Designing a minibinder against a PIN family protein

The target is a putative PIN family toxin from a toxin-antitoxin system in Pseudomonadota. Its site is a largely helical surface with adjoining loops, where nonpolar side chains lie among polar and charged ones. The binder is a helical miniprotein of 63 residues. All structures here are models, so every effect on binding is a prediction rather than a measurement.

Target sequence: MKAMLLDTNVLVAALSSARGASYALLQAVASARLRMVASPAVWLEYESVLKRDEIRALHGFSVDQVDAFLSALAVWVEPVILHYIWRPQLRDPGDEMVLEAAVNARVHALVTCNVRDFSMVAPRFSLAVKTPAQALAFLEDAL

Starting binder: LKELKIPDKELVKAYWQAVADGDEKRAKELYEEMASDKEFYDTFPDVLEVIEEKTELREKKNQ

Each variant makes one or more swaps in the best binder so far, called the working design, and is compared with it.

What does K54R do? In the binder's third helix, K54 packs on target F61 and hydrogen-bonds to Q65 and the G60 backbone.

Result: Predicted affinity increases greatly, and this becomes the working design. R54 loses the Q65 bond, keeps the other contacts and adds packing on G60, while binder E52 gains a salt bridge to target R19. The gain may reflect this wider adjustment more than arginine itself.

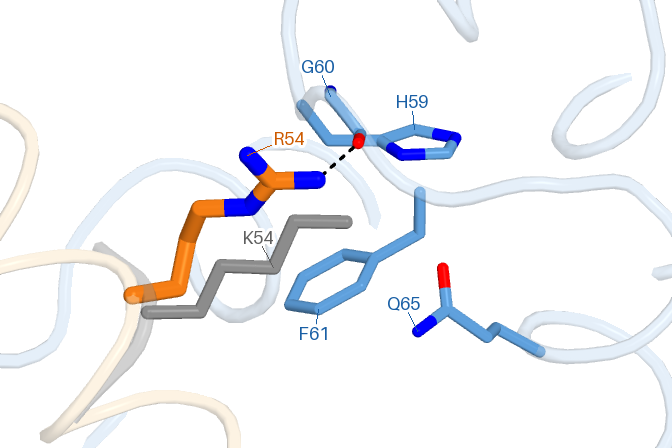
K54R beside target H59, G60, F61 and Q65, with the old side chain gray, the new one orange and target residues blue. Only one of the repeated predictions is pictured each time, with dashes for its possible hydrogen bonds; the text counts only contacts that most of the models share.

How does P7A+I51L+E59D fare? Binder P7, in the opening loop, touches target S71. In the third helix, I51 packs on target L15, Y23, F61 and F69, and E59 forms a salt bridge with R19.

Result: The combination is strongly disfavored by the calculation. A7 has no steady contact and L51 loses target F69, although D59 keeps the bridge. Poorer packing is plausible, but no single swap can be blamed.

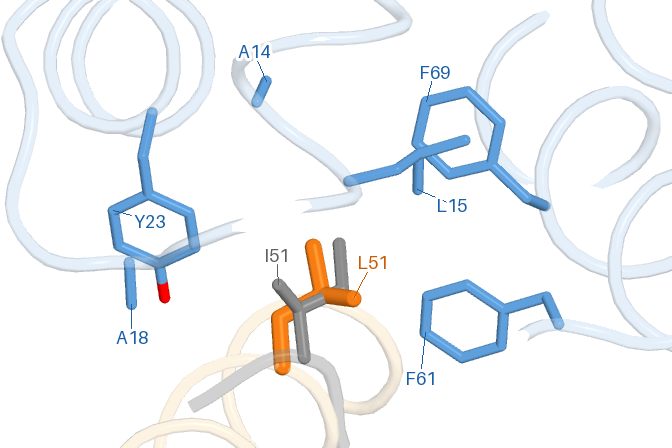
I51L among target L15, Y23, F61 and F69.

What about E59Q alone, which removes the binder's charge in that salt bridge with target R19?

Result: The variant is predicted to bind far worse. Q59 still hydrogen-bonds to R19, but both its own bridge and that of binder E52 disappear. A neutral amide probably complements the arginine less well than a carboxylate.

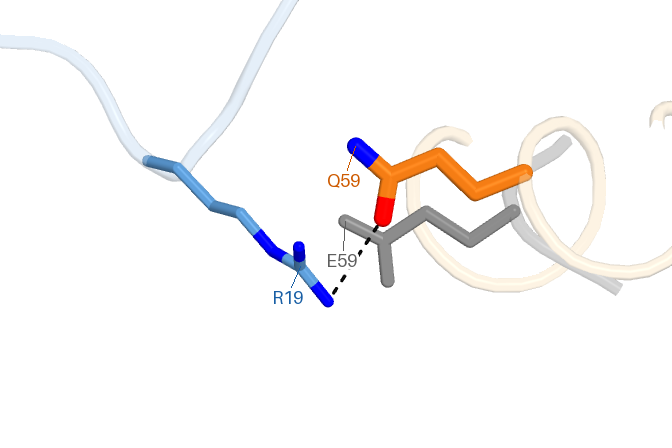
E59Q beside target R19.

What happens with R58A? Near the end of the binder's third helix, R58 hydrogen-bonds to the backbone of target S16 and L58.

Result: The swap is predicted to weaken binding sharply. A58 makes no steady contact, and binder E52 loses its bridge. Alanine has neither the reach nor a side-chain donor for those backbone bonds, which likely explains the cost.

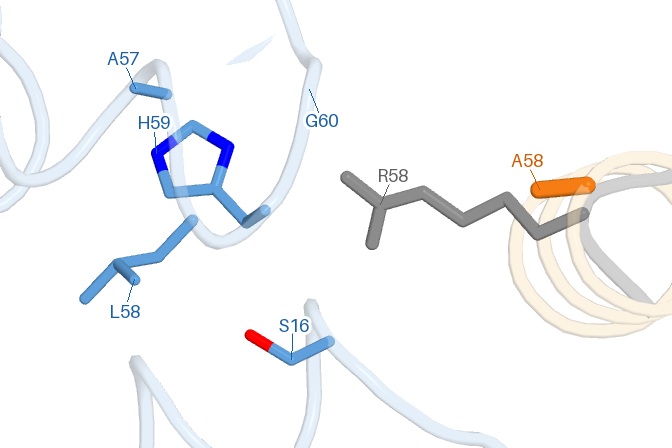
R58A near target S16, L58 and H59.

How does I51T compare, putting threonine where the binder's isoleucine meets target L15, Y23, F61 and F69?

Result: Predicted affinity decreases steeply. T51 keeps L15 and Y23 and touches S17 and A18, but loses both phenylalanines. A smaller, polar side chain seems to fill this hydrophobic patch poorly.

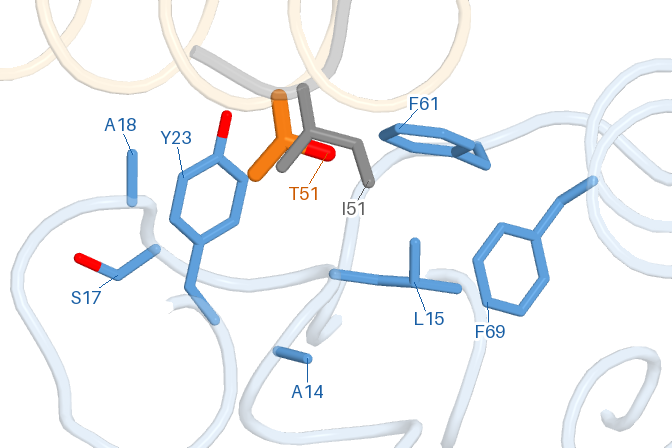
I51T among target L15, S17, A18, Y23, F61 and F69.

What follows from I6Q? In the binder's opening loop, I6 packs on target A68 and S71.

Result: The swap is predicted to improve binding and joins the working design. Q6 hydrogen-bonds to the backbone of target D64, while binder L4 settles on Q65 and A68, and binder P7 on A68. The amide may help anchor the loop.

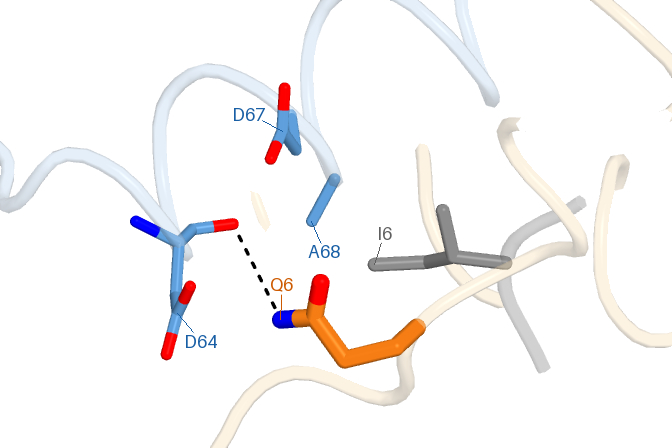
I6Q near target D64, D67 and A68, with the old binder laid onto the new pose.

What if R54K restores the original lysine? Binder R54 currently rests on target G60 and F61.

Result: Predicted affinity is essentially unchanged, so R54 stays. K54 packs on F61 and bonds to the target H59 backbone. Either long, basic residue appears to serve here, and the contacts do not explain why the earlier gain was so large.

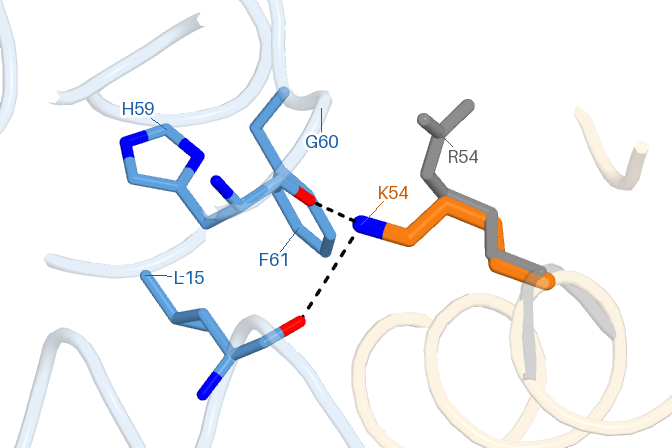
R54K beside target H59, G60 and F61.

And R58K? Binder R58 now hydrogen-bonds to the backbone of target S16, L58 and H59.

Result: The variant is predicted to bind about as well and is not adopted. K58 retains only the S16 bond. Given the cost of alanine, a long donor reaching S16 may be enough.

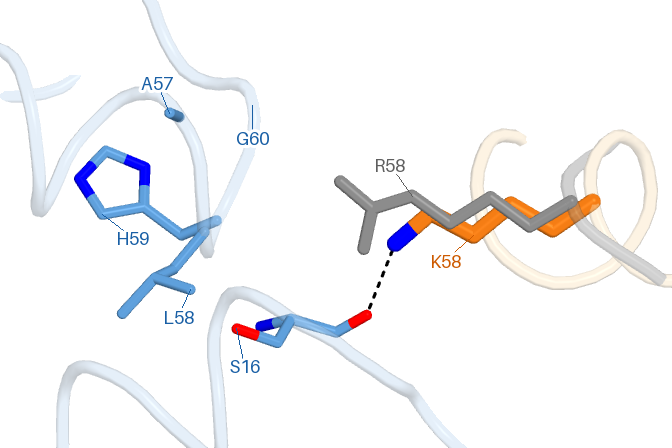
R58K near target S16, L58 and H59.

What comes of E56D? Binder E56, in the third helix, only grazes target R19.

Result: The swap is predicted to impair binding severely, even though D56 gains a salt bridge to R19. Far away, binder Q6 loses its bond to target D64 and binder L4 loses its packing. Aspartate's weaker helix preference could contribute, but the local contacts do not explain the decline.

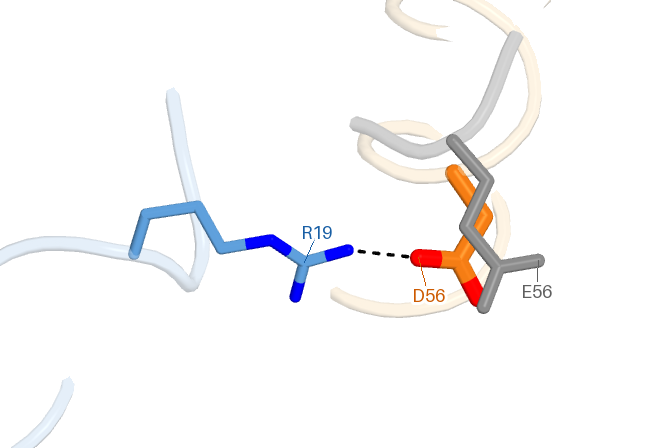
E56D beside target R19.

How does D8T+V19L+Y31W perform? Binder D8, in the loop, brushes target S71. V19, in the first helix, packs on target P40 and P79, and Y31, in the second, packs on V75 and bonds to its backbone.

Result: The calculation disfavors this variant. T8 remains peripheral, L19 trades target P40 for I81, and W31 keeps the packing without the bond. Binder Q6 also loses its backbone bond. The swaps' separate effects are unresolved.

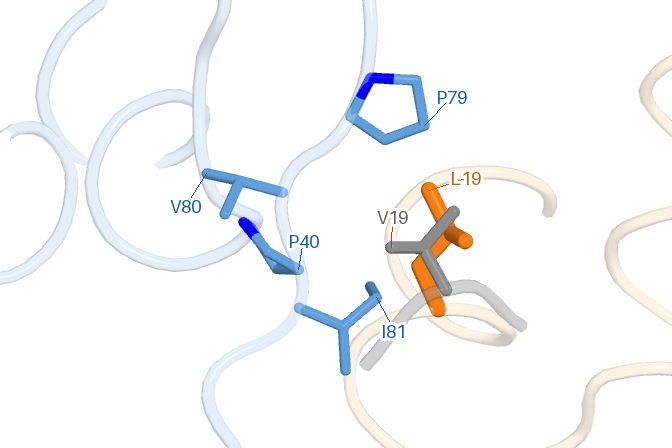
V19L near target P40, P79 and I81.

What does Q6E change? Binder Q6 lies against target D64 and bonds to its backbone.

Result: The variant is predicted to bind worse. E6 packs on target D67 and A68, but loses the bond and puts negative charge near D64 and D67. Repulsion and the missing amide donor are likely causes.

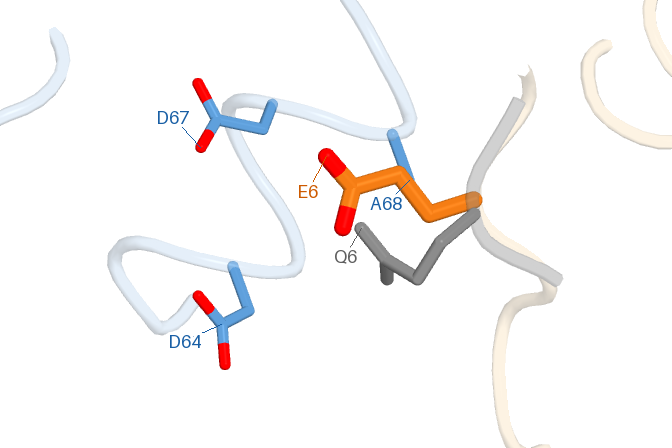
Q6E near target D64, D67 and A68.

What is the effect of A20L, where the binder's first helix meets target P40?

Result: Predicted affinity holds level, and A20 stays. Leucine touches the same proline and nothing more, so its extra bulk apparently finds little to cover.

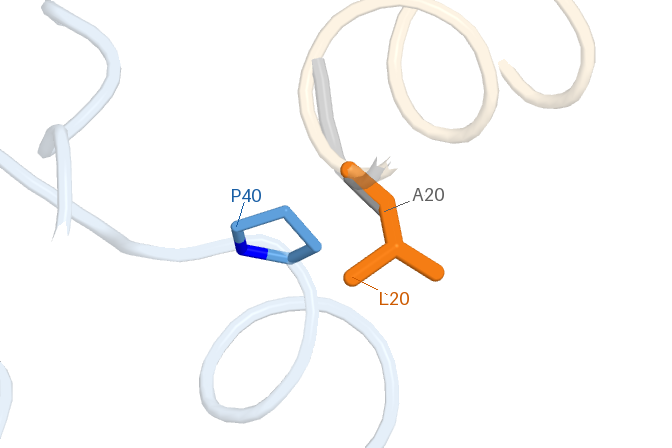
A20L beside target P40.

And V19G next door, where the binder's valine sits on target P40 and P79?

Result: The swap is predicted to weaken binding. G19 hardly reaches P40 and loses P79. Glycine removes nonpolar surface and may also loosen the helix.

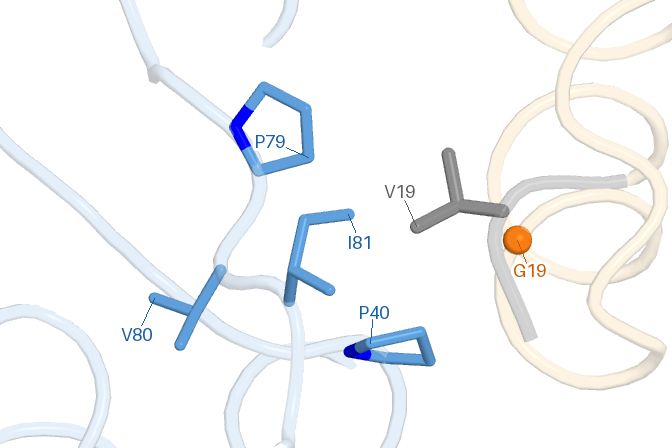
V19G near target P40 and P79.

How does P45F+R54K+R58K fare? In the binder's third helix, P45 now has no steady contact, R54 packs on target G60 and F61, and R58 bonds to the target backbone at S16, L58 and H59.

Result: The calculation favors this variant, which becomes the working design. F45 packs on target A30 and W76, K54 keeps the packing and bonds to the G60 backbone, and K58 holds S16. Each lysine swap was neutral alone, making position 45 a plausible contributor, but P45F is not tested by itself.

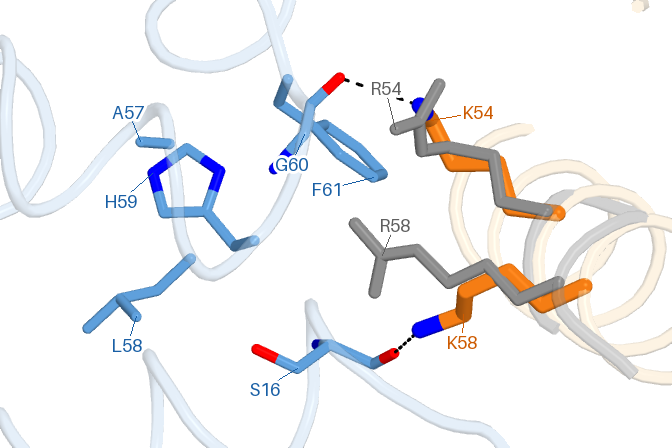
R54K and R58K near target S16, H59, G60 and F61.

What happens with Y31E? Binder Y31 still packs on target V75 and bonds to its backbone.

Result: Predicted affinity scarcely moves, and Y31 stays. E31 has no steady contact, suggesting that the tyrosine's interactions are dispensable in this design.

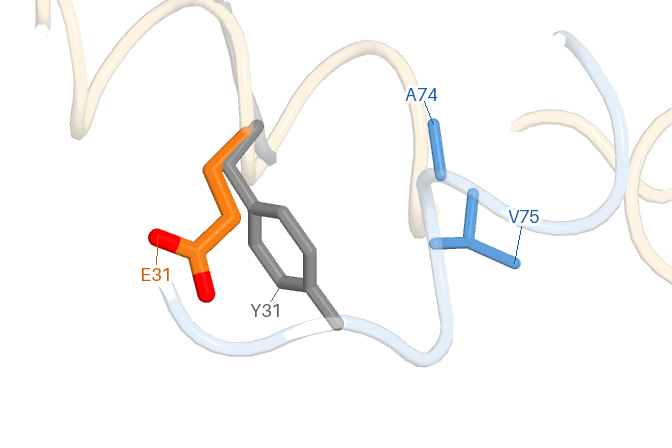
Y31E near target A74 and V75.

What about V12L+V19W+Y41L? In the binder's first helix, V12 packs on target S71 and A74, and V19 on P40 and P79. Binder Y41, in the third, covers target V75 and W76.

Result: The variant is predicted to bind much worse. L12 shifts from target A74 to L70, W19 moves from P40 to I81, and L41 loses W76 and only skims V75. Disturbed packing probably costs it, though each swap's share is unknown.

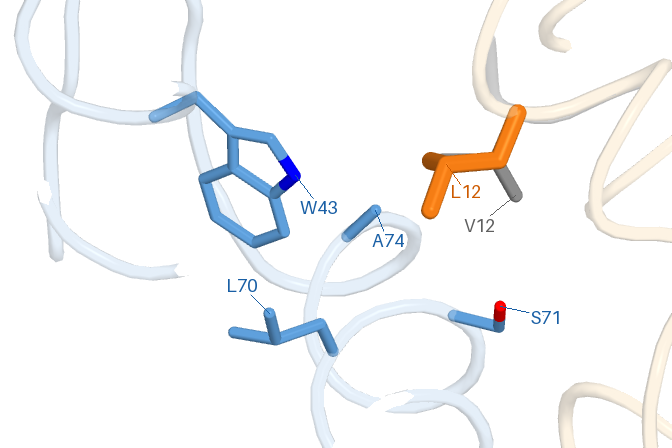
V12L among target W43, L70, S71 and A74.

What does F45L do where the binder's ring meets target A30 and W76?

Result: The variant is predicted to bind similarly, and F45 stays. L45 makes only a glancing contact with A30, so ring packing seems unnecessary. Any earlier benefit here may have come from replacing proline in a helix.

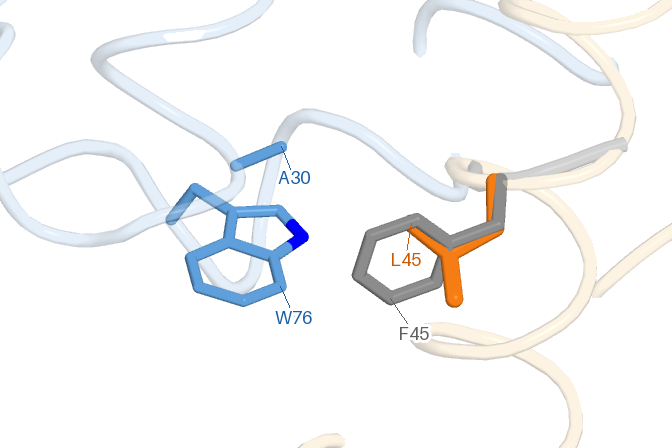
F45L near target A30 and W76.

How does E52Q compare? In this design, binder E52 packs on target A18 and Y23 and hydrogen-bonds to Y23.

Result: Predicted affinity stays about the same, so E52 is retained. Q52 keeps only the A18 contact, implying that neither the charge nor the Y23 bond matters much here.

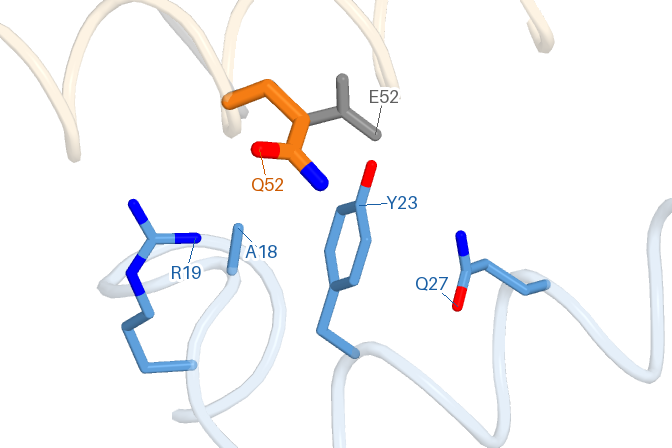
E52Q near target A18, R19 and Y23.

The best design overall carries I6Q+P45F+R58K, with position 54 back at its original lysine. It is predicted to bind far better than the start, and its modeled interface is confident.

Final binder: LKELKQPDKELVKAYWQAVADGDEKRAKELYEEMASDKEFYDTFFDVLEVIEEKTELKEKKNQ

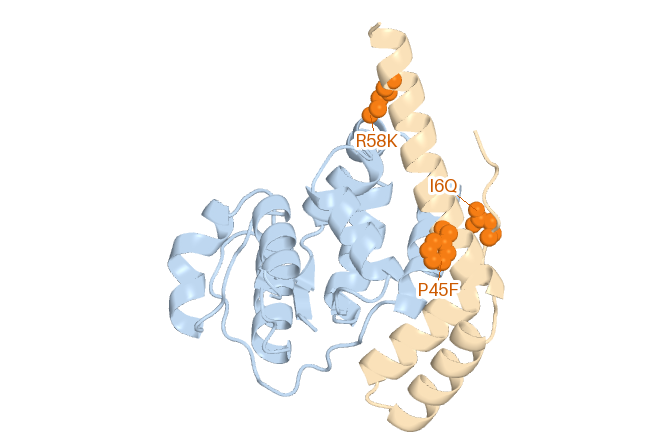
The final complex, with the target pale blue, the binder pale orange and side chains that differ from the start as orange spheres.

What does this target want from a binder? The predictions favor nonpolar packing bordered by well-placed polar groups. Binder I51 suits the patch around target L15, Y23 and F61, and V19 suits P40 and P79. Binder W16, near target W43, and F44, near F69 and W76, pack extensively but are never varied.

At the edges, the predictions favor an acid at binder position 59 facing target R19, lysine or arginine at 54 and 58 to reach the target backbone, and glutamine at 6 beside target D64. Position 45 accepts phenylalanine or leucine, while 20, 31 and 52 tolerate the single swaps tried.

The calculation argues against threonine at 51, glycine at 19, alanine at 58, glutamine at 59 and negative charge at 6. It also disfavors aspartate at 56, a reminder that a new salt bridge need not raise predicted affinity.